A binder for an exposed helix has to cover its hydrophobic side chains while accommodating the charges between them. That was the problem posed by cell division protein ZapA from the Bacteroidota/Chlorobiota group, where leucines lay among arginines and acidic residues along a long helix. All structures and outcomes described here were predicted by a model, and none was measured in an experiment.

The target sequence was: MSSALPVSVRVRILDRDYPLRVAPGDEDYTVHLAARVDERLRRLRQQLPSQPDMTHAVLVALELAEELYAARAETDRLRARLEIEAASLSEQIEAVLGGGDGSAGSEPEAPEE

The starting design, a 79-residue minibinder with two helices, was: SEEAEEEAEELIGKLEELIEEAKSALEESEEAYKPFENAESIVGSKSEAIKEFLEYYEEKIEAFRELIEEFEEMIEALQ

A model of the two together, with the target as the first chain:
Amino acid sequence: MSSALPVSVRVRILDRDYPLRVAPGDEDYTVHLAARVDERLRRLRQQLPSQPDMTHAVLVALELAEELYAARAETDRLRARLEIEAASLSEQIEAVLGGGDGSAGSEPEAPEE
Amino acid sequence: SEEAEEEAEELIGKLEELIEEAKSALEESEEAYKPFENAESIVGSKSEAIKEFLEYYEEKIEAFRELIEEFEEMIEALQ
Repeated sequence: MSSALPVSVRVRILDRDYPLRVAPGDEDYTVHLAARVDERLRRLRQQLPSQPDMTHAVLVALELAEELYAARAETDRLRARLEIEAASLSEQIEAVLGGGDGSAGSEPEAPEE
Repeated sequence: SEEAEEEAEELIGKLEELIEEAKSALEESEEAYKPFENAESIVGSKSEAIKEFLEYYEEKIEAFRELIEEFEEMIEALQ
């Protein structure tokens, strides 16, 4: 019943090593994520050298949260627009087809002049 | 009716553009979802943040697939 045993992967962030327990096969992806976080932390260390690294970590977390929610807001706006367009197009299509599309032949009739 | 055919062609063109936008959003959602589809990959299956993240993109993937199907059916009705 138990899933595959987690494996240990070691990542380096701000000159410290962190042993992490991850699912087998996720080692490379975990190293990749750690590298992205490390890059952001090192940038803040250069920009704010008088602040402790805990402050840099909080700021990176806020940056990532902002980016996530901005991307989600963009996706939500697109979905909402496409849903509105679908409803509008459904009405336009009914008008073009005349609503009586059950005729036997392909005999388009001109609409009223 | 020539006017109705012109309107149908214009609607089909608009639908094709909407399909492309929906397909692009679907691909982006799938790429966000894929690295985390195993719920235990980073923090484990008990993380509420990871569960919420996966549920969000699962819902978006389904929503864009349904929109694509709906637009494709509209094109079919116009042809």

Each trial mutated the best design so far, called the baseline, and was compared with it.

## Trial 1: S41T

Binder S41, in the first helix, had no steady contact with the target. Mutation to threonine left predicted binding about the same. T41 found no steady partner either, so its extra methyl group apparently added little here, and the baseline kept serine.

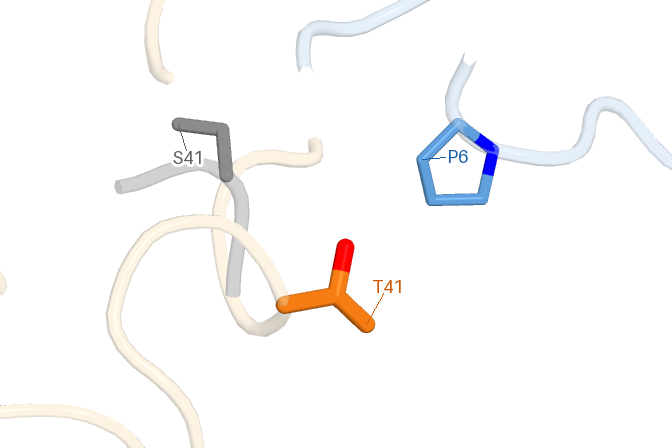
S41T near target P6, with the old binder laid onto the new pose, the old side chain gray, the new one orange and the target blue. Dashes in these pictures mark polar contacts in a single prediction; the discussion ignores those that don't recur across predictions.

## Trial 2: Y57Q/A77I

In the binder's second helix, Y57 grazed target L68 and R72, and A77 just reached target L97. The double mutant was a far poorer predicted binder. I77 packed against target L97, but Q57 had no steady contact. Binder E52 also lost its salt bridge to target R72, and binder Y56 its packing on target D76. The missing ring may have supported these neighbours, though the trial did not separate the mutations.

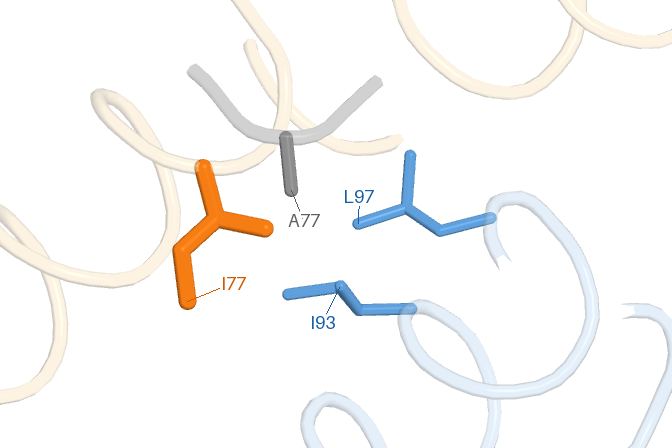
A77I beside target I93 and L97.

## Trial 3: Y56N

Binder Y56 lay against target R72 and D76, hydrogen bonding to D76 and to the backbone of R72. Asparagine was predicted to impair binding severely, and the model could no longer place the binder with confidence. A short amide probably could not match the reach or packing surface of tyrosine.

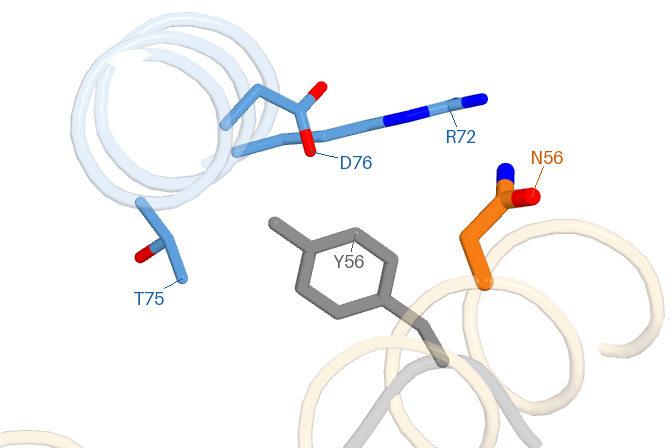
Y56N with target R72, T75 and D76.

## Trial 4: L11T

L11, in the binder's first helix, rested on target Q92 and I93. With threonine there, the design came out far behind in the prediction. No reliable pose emerged, but the shorter, more polar residue plausibly covered less hydrophobic surface, and its beta branch is less suited to a helix.

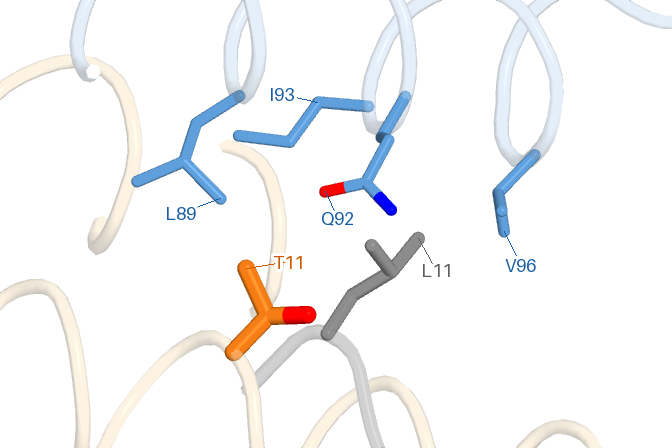
L11T among target L89, Q92, I93 and V96.

## Trial 5: A22P/M74V

Binder A22 brushed target L82, while binder M74 spanned target A86, S90 and I93. The modelled interface deteriorated sharply, leaving the binder's placement uncertain. Proline could have disrupted the first helix, and valine lacks methionine's reach, so either mutation might have been responsible.

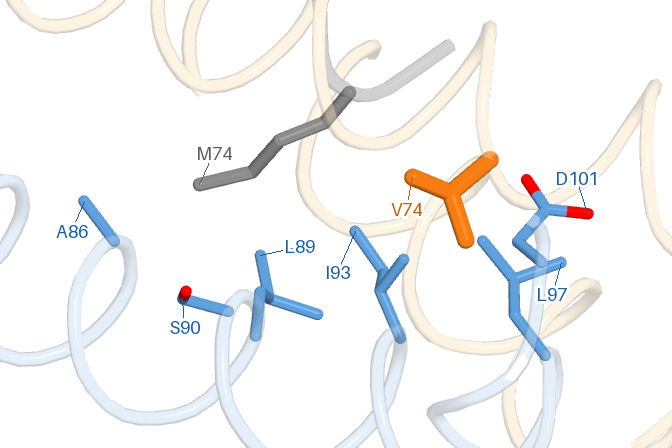
M74V laid onto the earlier pose, with target A86, L89, S90, I93, L97 and D101.

## Trial 6: A22F/F53W

Both binder residues made only glancing contacts, A22 with target L82 and F53 with target L68 and R72. Enlarging them made the design much less likely to bind, by the model. There was no trustworthy pose to inspect, although crowding was a possible cause: light contact need not mean spare room.

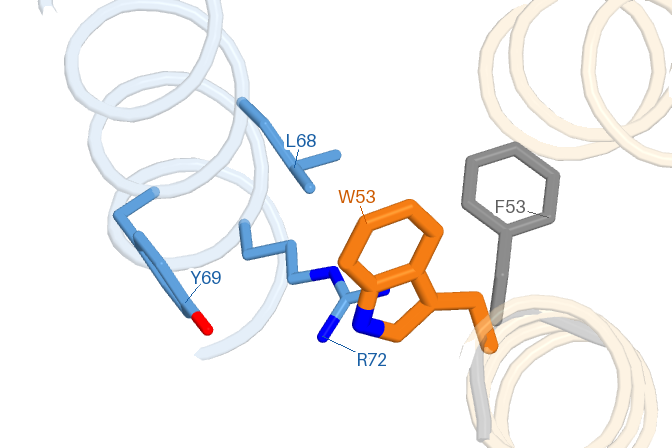
F53W superimposed on the earlier pose, beside target L68, Y69 and R72.

## Trial 7: L15W

Binder L15 met target L89 in a leucine-to-leucine contact. Tryptophan gave a much poorer predicted binder, with no well-defined position on the target. Both side chains are hydrophobic, which suggested that the size or shape of the rigid indole was the difficulty.

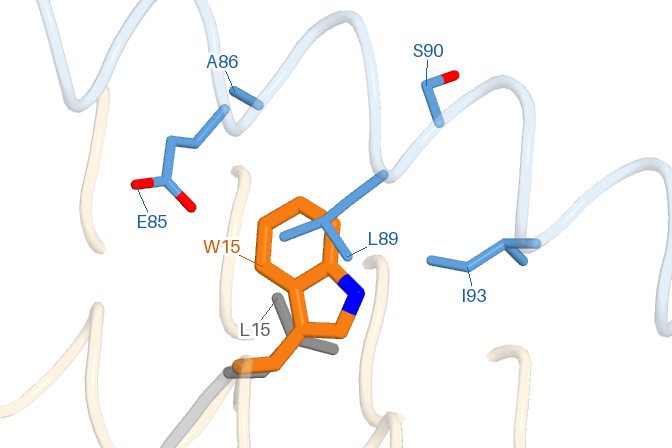
L15W laid onto the earlier pose, with target E85, A86, L89, S90 and I93.

## Trial 8: N38V

Binder N38, late in the first helix, had no steady partner on the target. Valine was predicted to improve binding, and N38V entered the baseline.

V38 packed against target D26 and Y29. Other contacts formed around it: binder K34 with target Y29, binder F36 with target L68, and binder I42 with L20 on a target strand. Binder F64, meanwhile, lost its contact with target L78. Replacing a polar amide with a compact hydrocarbon probably let this end of the binder settle onto a patch beside the long target helix, since valine can be buried without giving up hydrogen bonds to water.

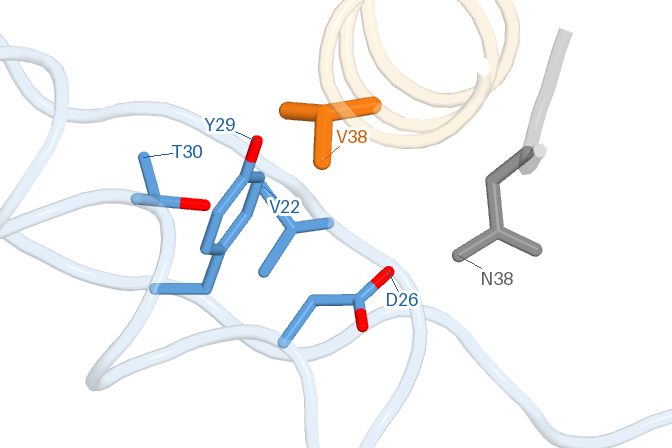
N38V with target V22, D26, Y29 and T30, the old binder laid onto the new pose.

## Trial 9: E7K/S41T

Binder E7 lay against target V96, and binder S41 now skimmed target R21, V22 and A23. The pair came out ahead in the prediction, and both mutations were carried forward.

K7 kept the contact with target V96, T41 packed against target P6 and V22, and binder K34 gained a salt bridge to target D26. S41T alone had made no clear difference in trial 1, so N38V may have brought this position close enough for a methyl group to matter. The charge reversal at binder position 7 could also have contributed, and neither mutation could be credited alone.

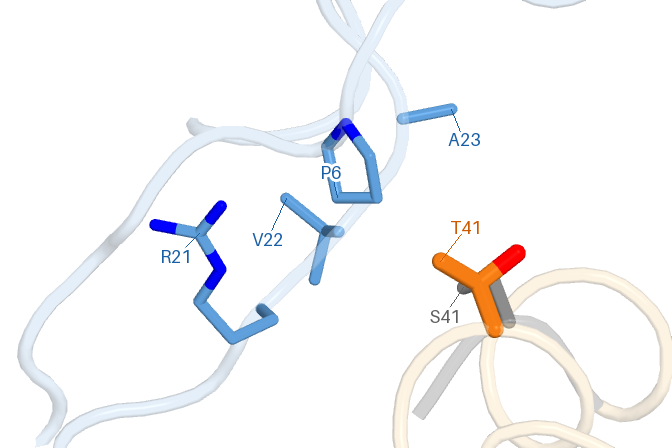
S41T against target P6, R21, V22 and A23.

## Trial 10: F53Q/Y56E

In this baseline, binder F53 packed against target L68, Y69 and R72, while binder Y56 retained its packing and hydrogen bonds with target R72 and D76. Replacing both rings was predicted to impair binding greatly. The model settled on no dependable pose. Lost aromatic packing was a likely cause, perhaps compounded by placing glutamate near the acidic target D76.

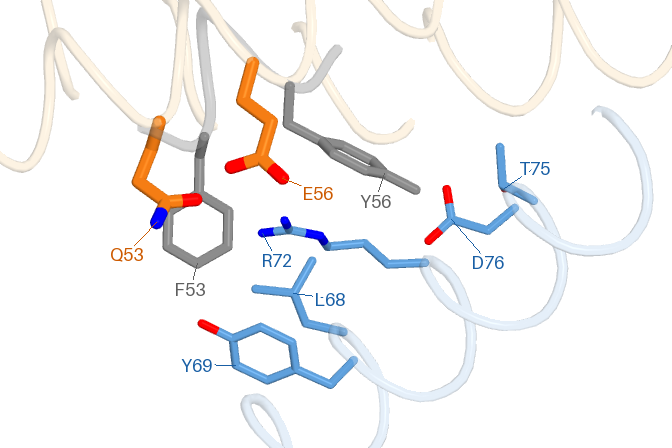
Y56E and F53Q laid onto the earlier pose, with target L68, Y69, R72, T75 and D76.

## Trial 11: A22W/I42M

Binder A22 still grazed target L82, and binder I42 rested on target strand residues L20 and V22. This variant fell far behind in the prediction and could not be placed reliably. Tryptophan may have been too bulky, or flexible methionine may have fitted the strand less well than isoleucine.

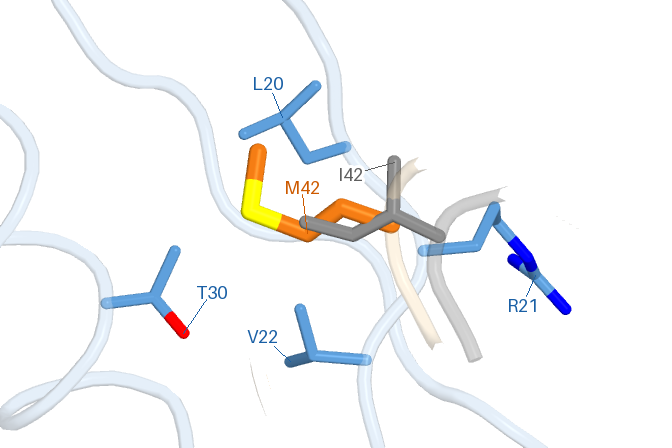
I42M superimposed on the earlier pose, near target L20, R21, V22 and T30.

## Trial 12: A25G/F71M

Binder A25 lightly touched target L78, and binder F71 sat against target A86. The modelled interface was about as good after mutation, and the baseline stood. G25 and M71 preserved those contacts, while binder E21 gained packing on target L82. An aromatic ring seemed unnecessary for covering the small target alanine.

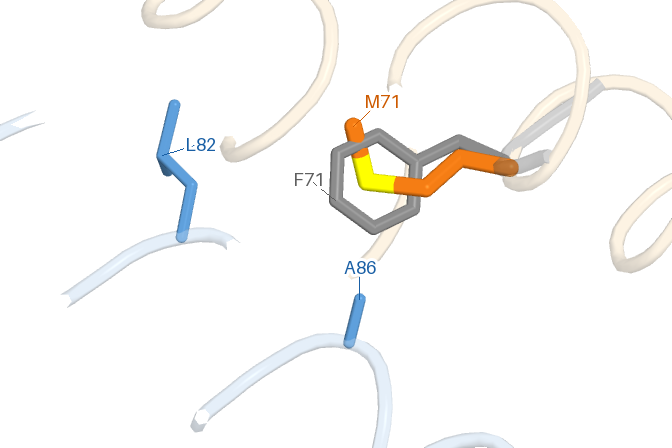
F71M beside target L82 and A86.

## Trial 13: Y57N

Binder Y57, with its marginal contacts to target L68 and R72, was now mutated alone. The design became far less likely to bind, by the model. N57 made no steady contact, and binder F53 lost its packing on target Y69. As in trial 2, neighbouring contacts disappeared along with the tyrosine, suggesting that it braced the residues that met the target directly.

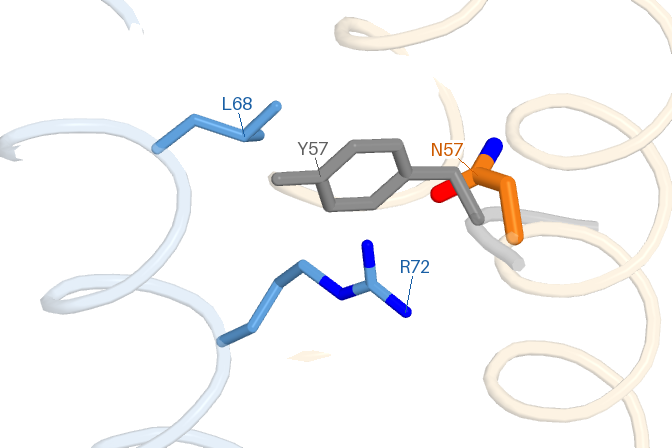
Y57N near target L68 and R72.

## Trial 14: T41F/E52Y

Binder T41 lay on target P6 and V22, and binder E52 formed a salt bridge with target R72. Predicted binding was essentially unchanged, so neither mutation was kept. F41 additionally covered target R21 and A23, and Y52 hydrogen bonded to target R72. Binder A25 gained packing on target L78, but binder L18 and F53 lost theirs on target L82 and R72, respectively. Gains and losses may have cancelled.

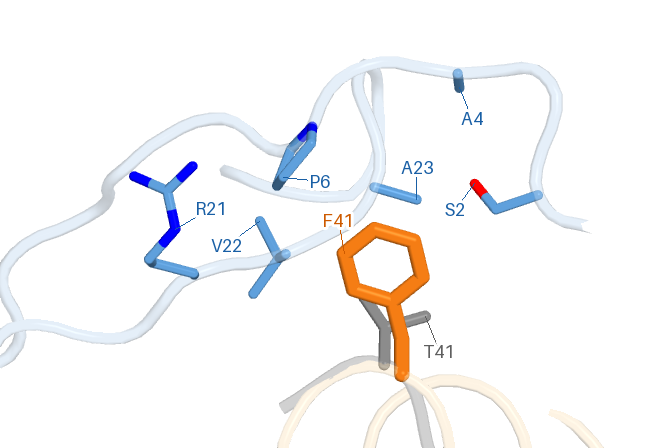
T41F with target S2, A4, P6, R21, V22 and A23.

## Trial 15: K14L/L78Y

Binder K14 made a salt bridge to target E85, and binder L78, near the C terminus, contacted target I93. The result was a far poorer predicted binder whose pose remained unresolved. Leucine removed a complementary charge, and tyrosine put a larger ring at an aliphatic contact; either could have been costly.

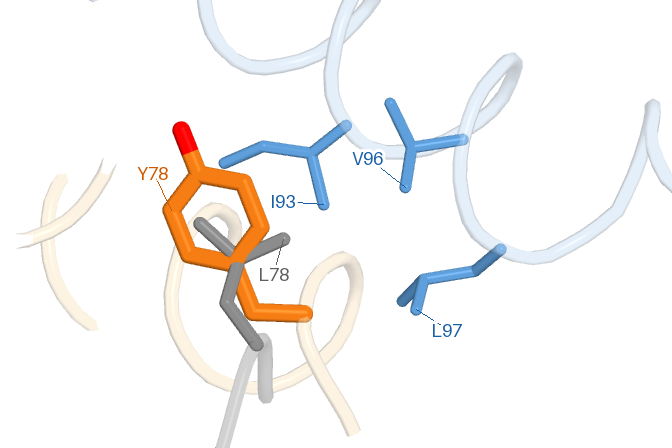
L78Y laid onto the earlier pose, beside target I93, V96 and L97.

## Trial 16: A22Y/P35V

Binder A22 just reached target L82, and binder P35 brushed target Y29 and L33. The modelled interface deteriorated greatly. Y22 packed against target L82 and hydrogen bonded to its backbone, but binder L18 and F64 lost their contacts with that leucine, and binder L67 lost target E83. The ring appeared to displace established packing, although an effect of P35V could not be excluded.

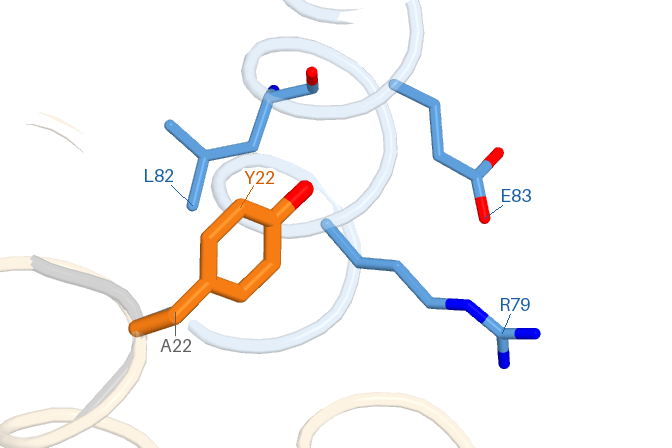
A22Y with target R79, L82 and E83.

## Trial 17: K14Y/M74Q

These mutations replaced binder K14, paired with target E85, and binder M74, packed against target A86, S90 and I93. The variant came out about level in the prediction and was not adopted. Y14 hydrogen bonded to target E85 and lay against it and L89. Q74 hydrogen bonded to target S90 and the A86 backbone while still touching I93, and binder F71 gained packing on target L82. Long side chains combining packing with hydrogen bonds apparently stood in for the original interactions.

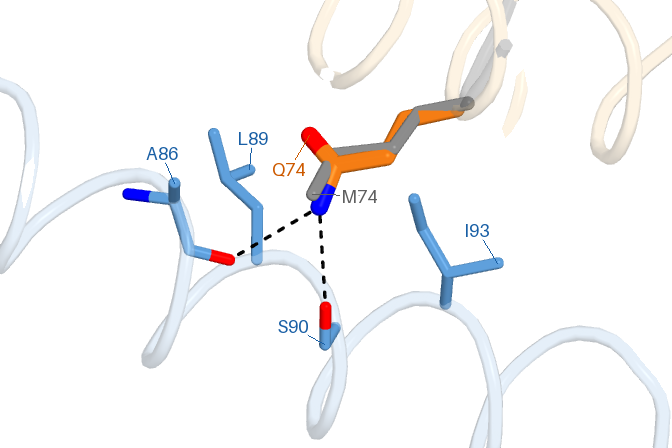
M74Q among target A86, L89, S90 and I93.

## Trial 18: K34L/Y56S

Binder K34 formed a salt bridge with target D26 and rested on Y29, while binder Y56 engaged target R72 and D76. Mutating both was predicted to impair binding severely, and no convincing pose was found. Loss of the tyrosine might have sufficed, given trial 3, but removal of the lysine charge may have added to it.

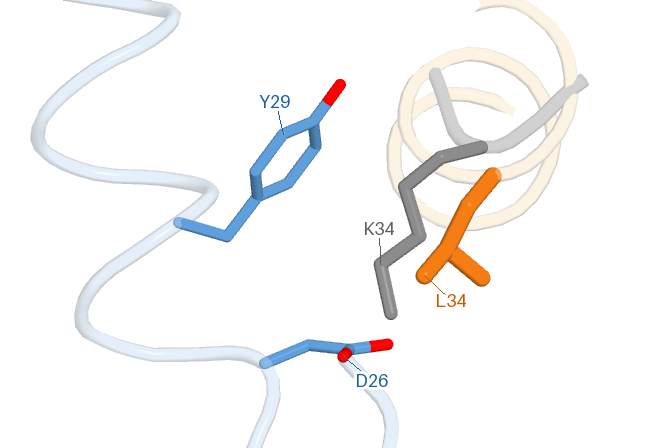
K34L superimposed on the earlier pose, with target D26 and Y29.

## Trial 19: E70Q/F71L

Both binder residues faced target A86, E70 grazing it and F71 packing against it. By the model, the variant was about as likely to bind as the baseline, which was retained. Q70 and L71 made the same contacts. Binder L18 shifted from target L82 to L89, and binder E21 met target L82 but approached the like charge of E85. Binder F64 and L67 lost target L82 and E83, respectively. These shifts did not readily explain the level outcome.

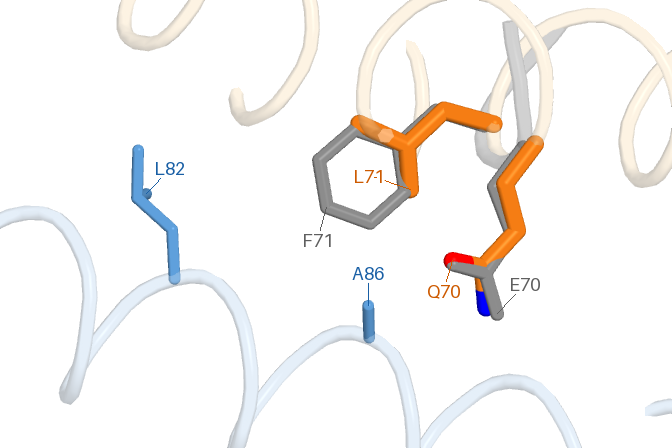
F71L and E70Q near target L82 and A86.

## What the target wants from a binder

The best design carried E7K/N38V/S41T and was a far better predicted binder than the start, with a confidently modelled interface.

Its sequence was: SEEAEEKAEELIGKLEELIEEAKSALEESEEAYKPFEVAETIVGSKSEAIKEFLEYYEEKIEAFRELIEEFEEMIEALQ

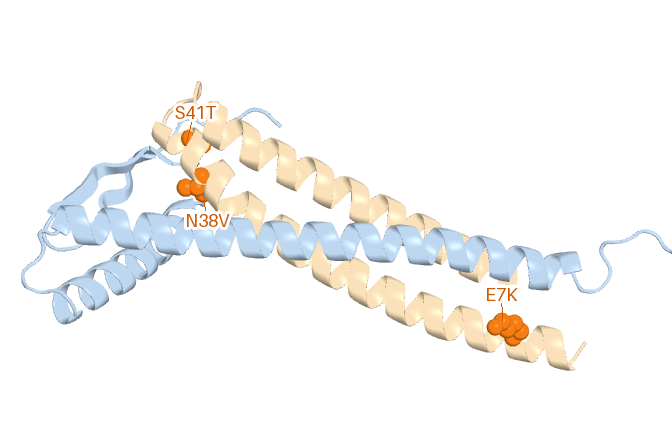
The whole final complex, with the target pale blue, the binder pale orange and the side chains that differ from the start as orange spheres.

The predictions favored a hydrophobic stripe along the long target helix, supplied by binder L11, L15, L18, F64, L67 and L78. Leucine was strongly preferred to threonine at position 11 and to tryptophan at 15. Complementary charges accompanied the stripe, with binder K14, E21, E52, E59 and K60 pairing with target E85, R81, R72, R79 and D76, respectively. Near target R72, the model favored the binder's aromatic group of F53, Y56 and Y57, with the clearest evidence for the two tyrosines.

Both predicted improvements came with new contacts on the target patch around P6, L20, V22, D26 and Y29. There the model favored a compact hydrophobic residue at binder position 38, accompanied by K34, T41 and I42. Elsewhere it allowed some freedom: binder position 71 accepted methionine or leucine, and positions 14, 52 and 74 accepted long hydrogen-bonding replacements, all in paired mutations and without clear gain.

The predictions argued against trading binder Y56 or Y57 for smaller polar residues. They also favored keeping alanine at binder position 22 over proline or a large ring, although those were only tested alongside other mutations.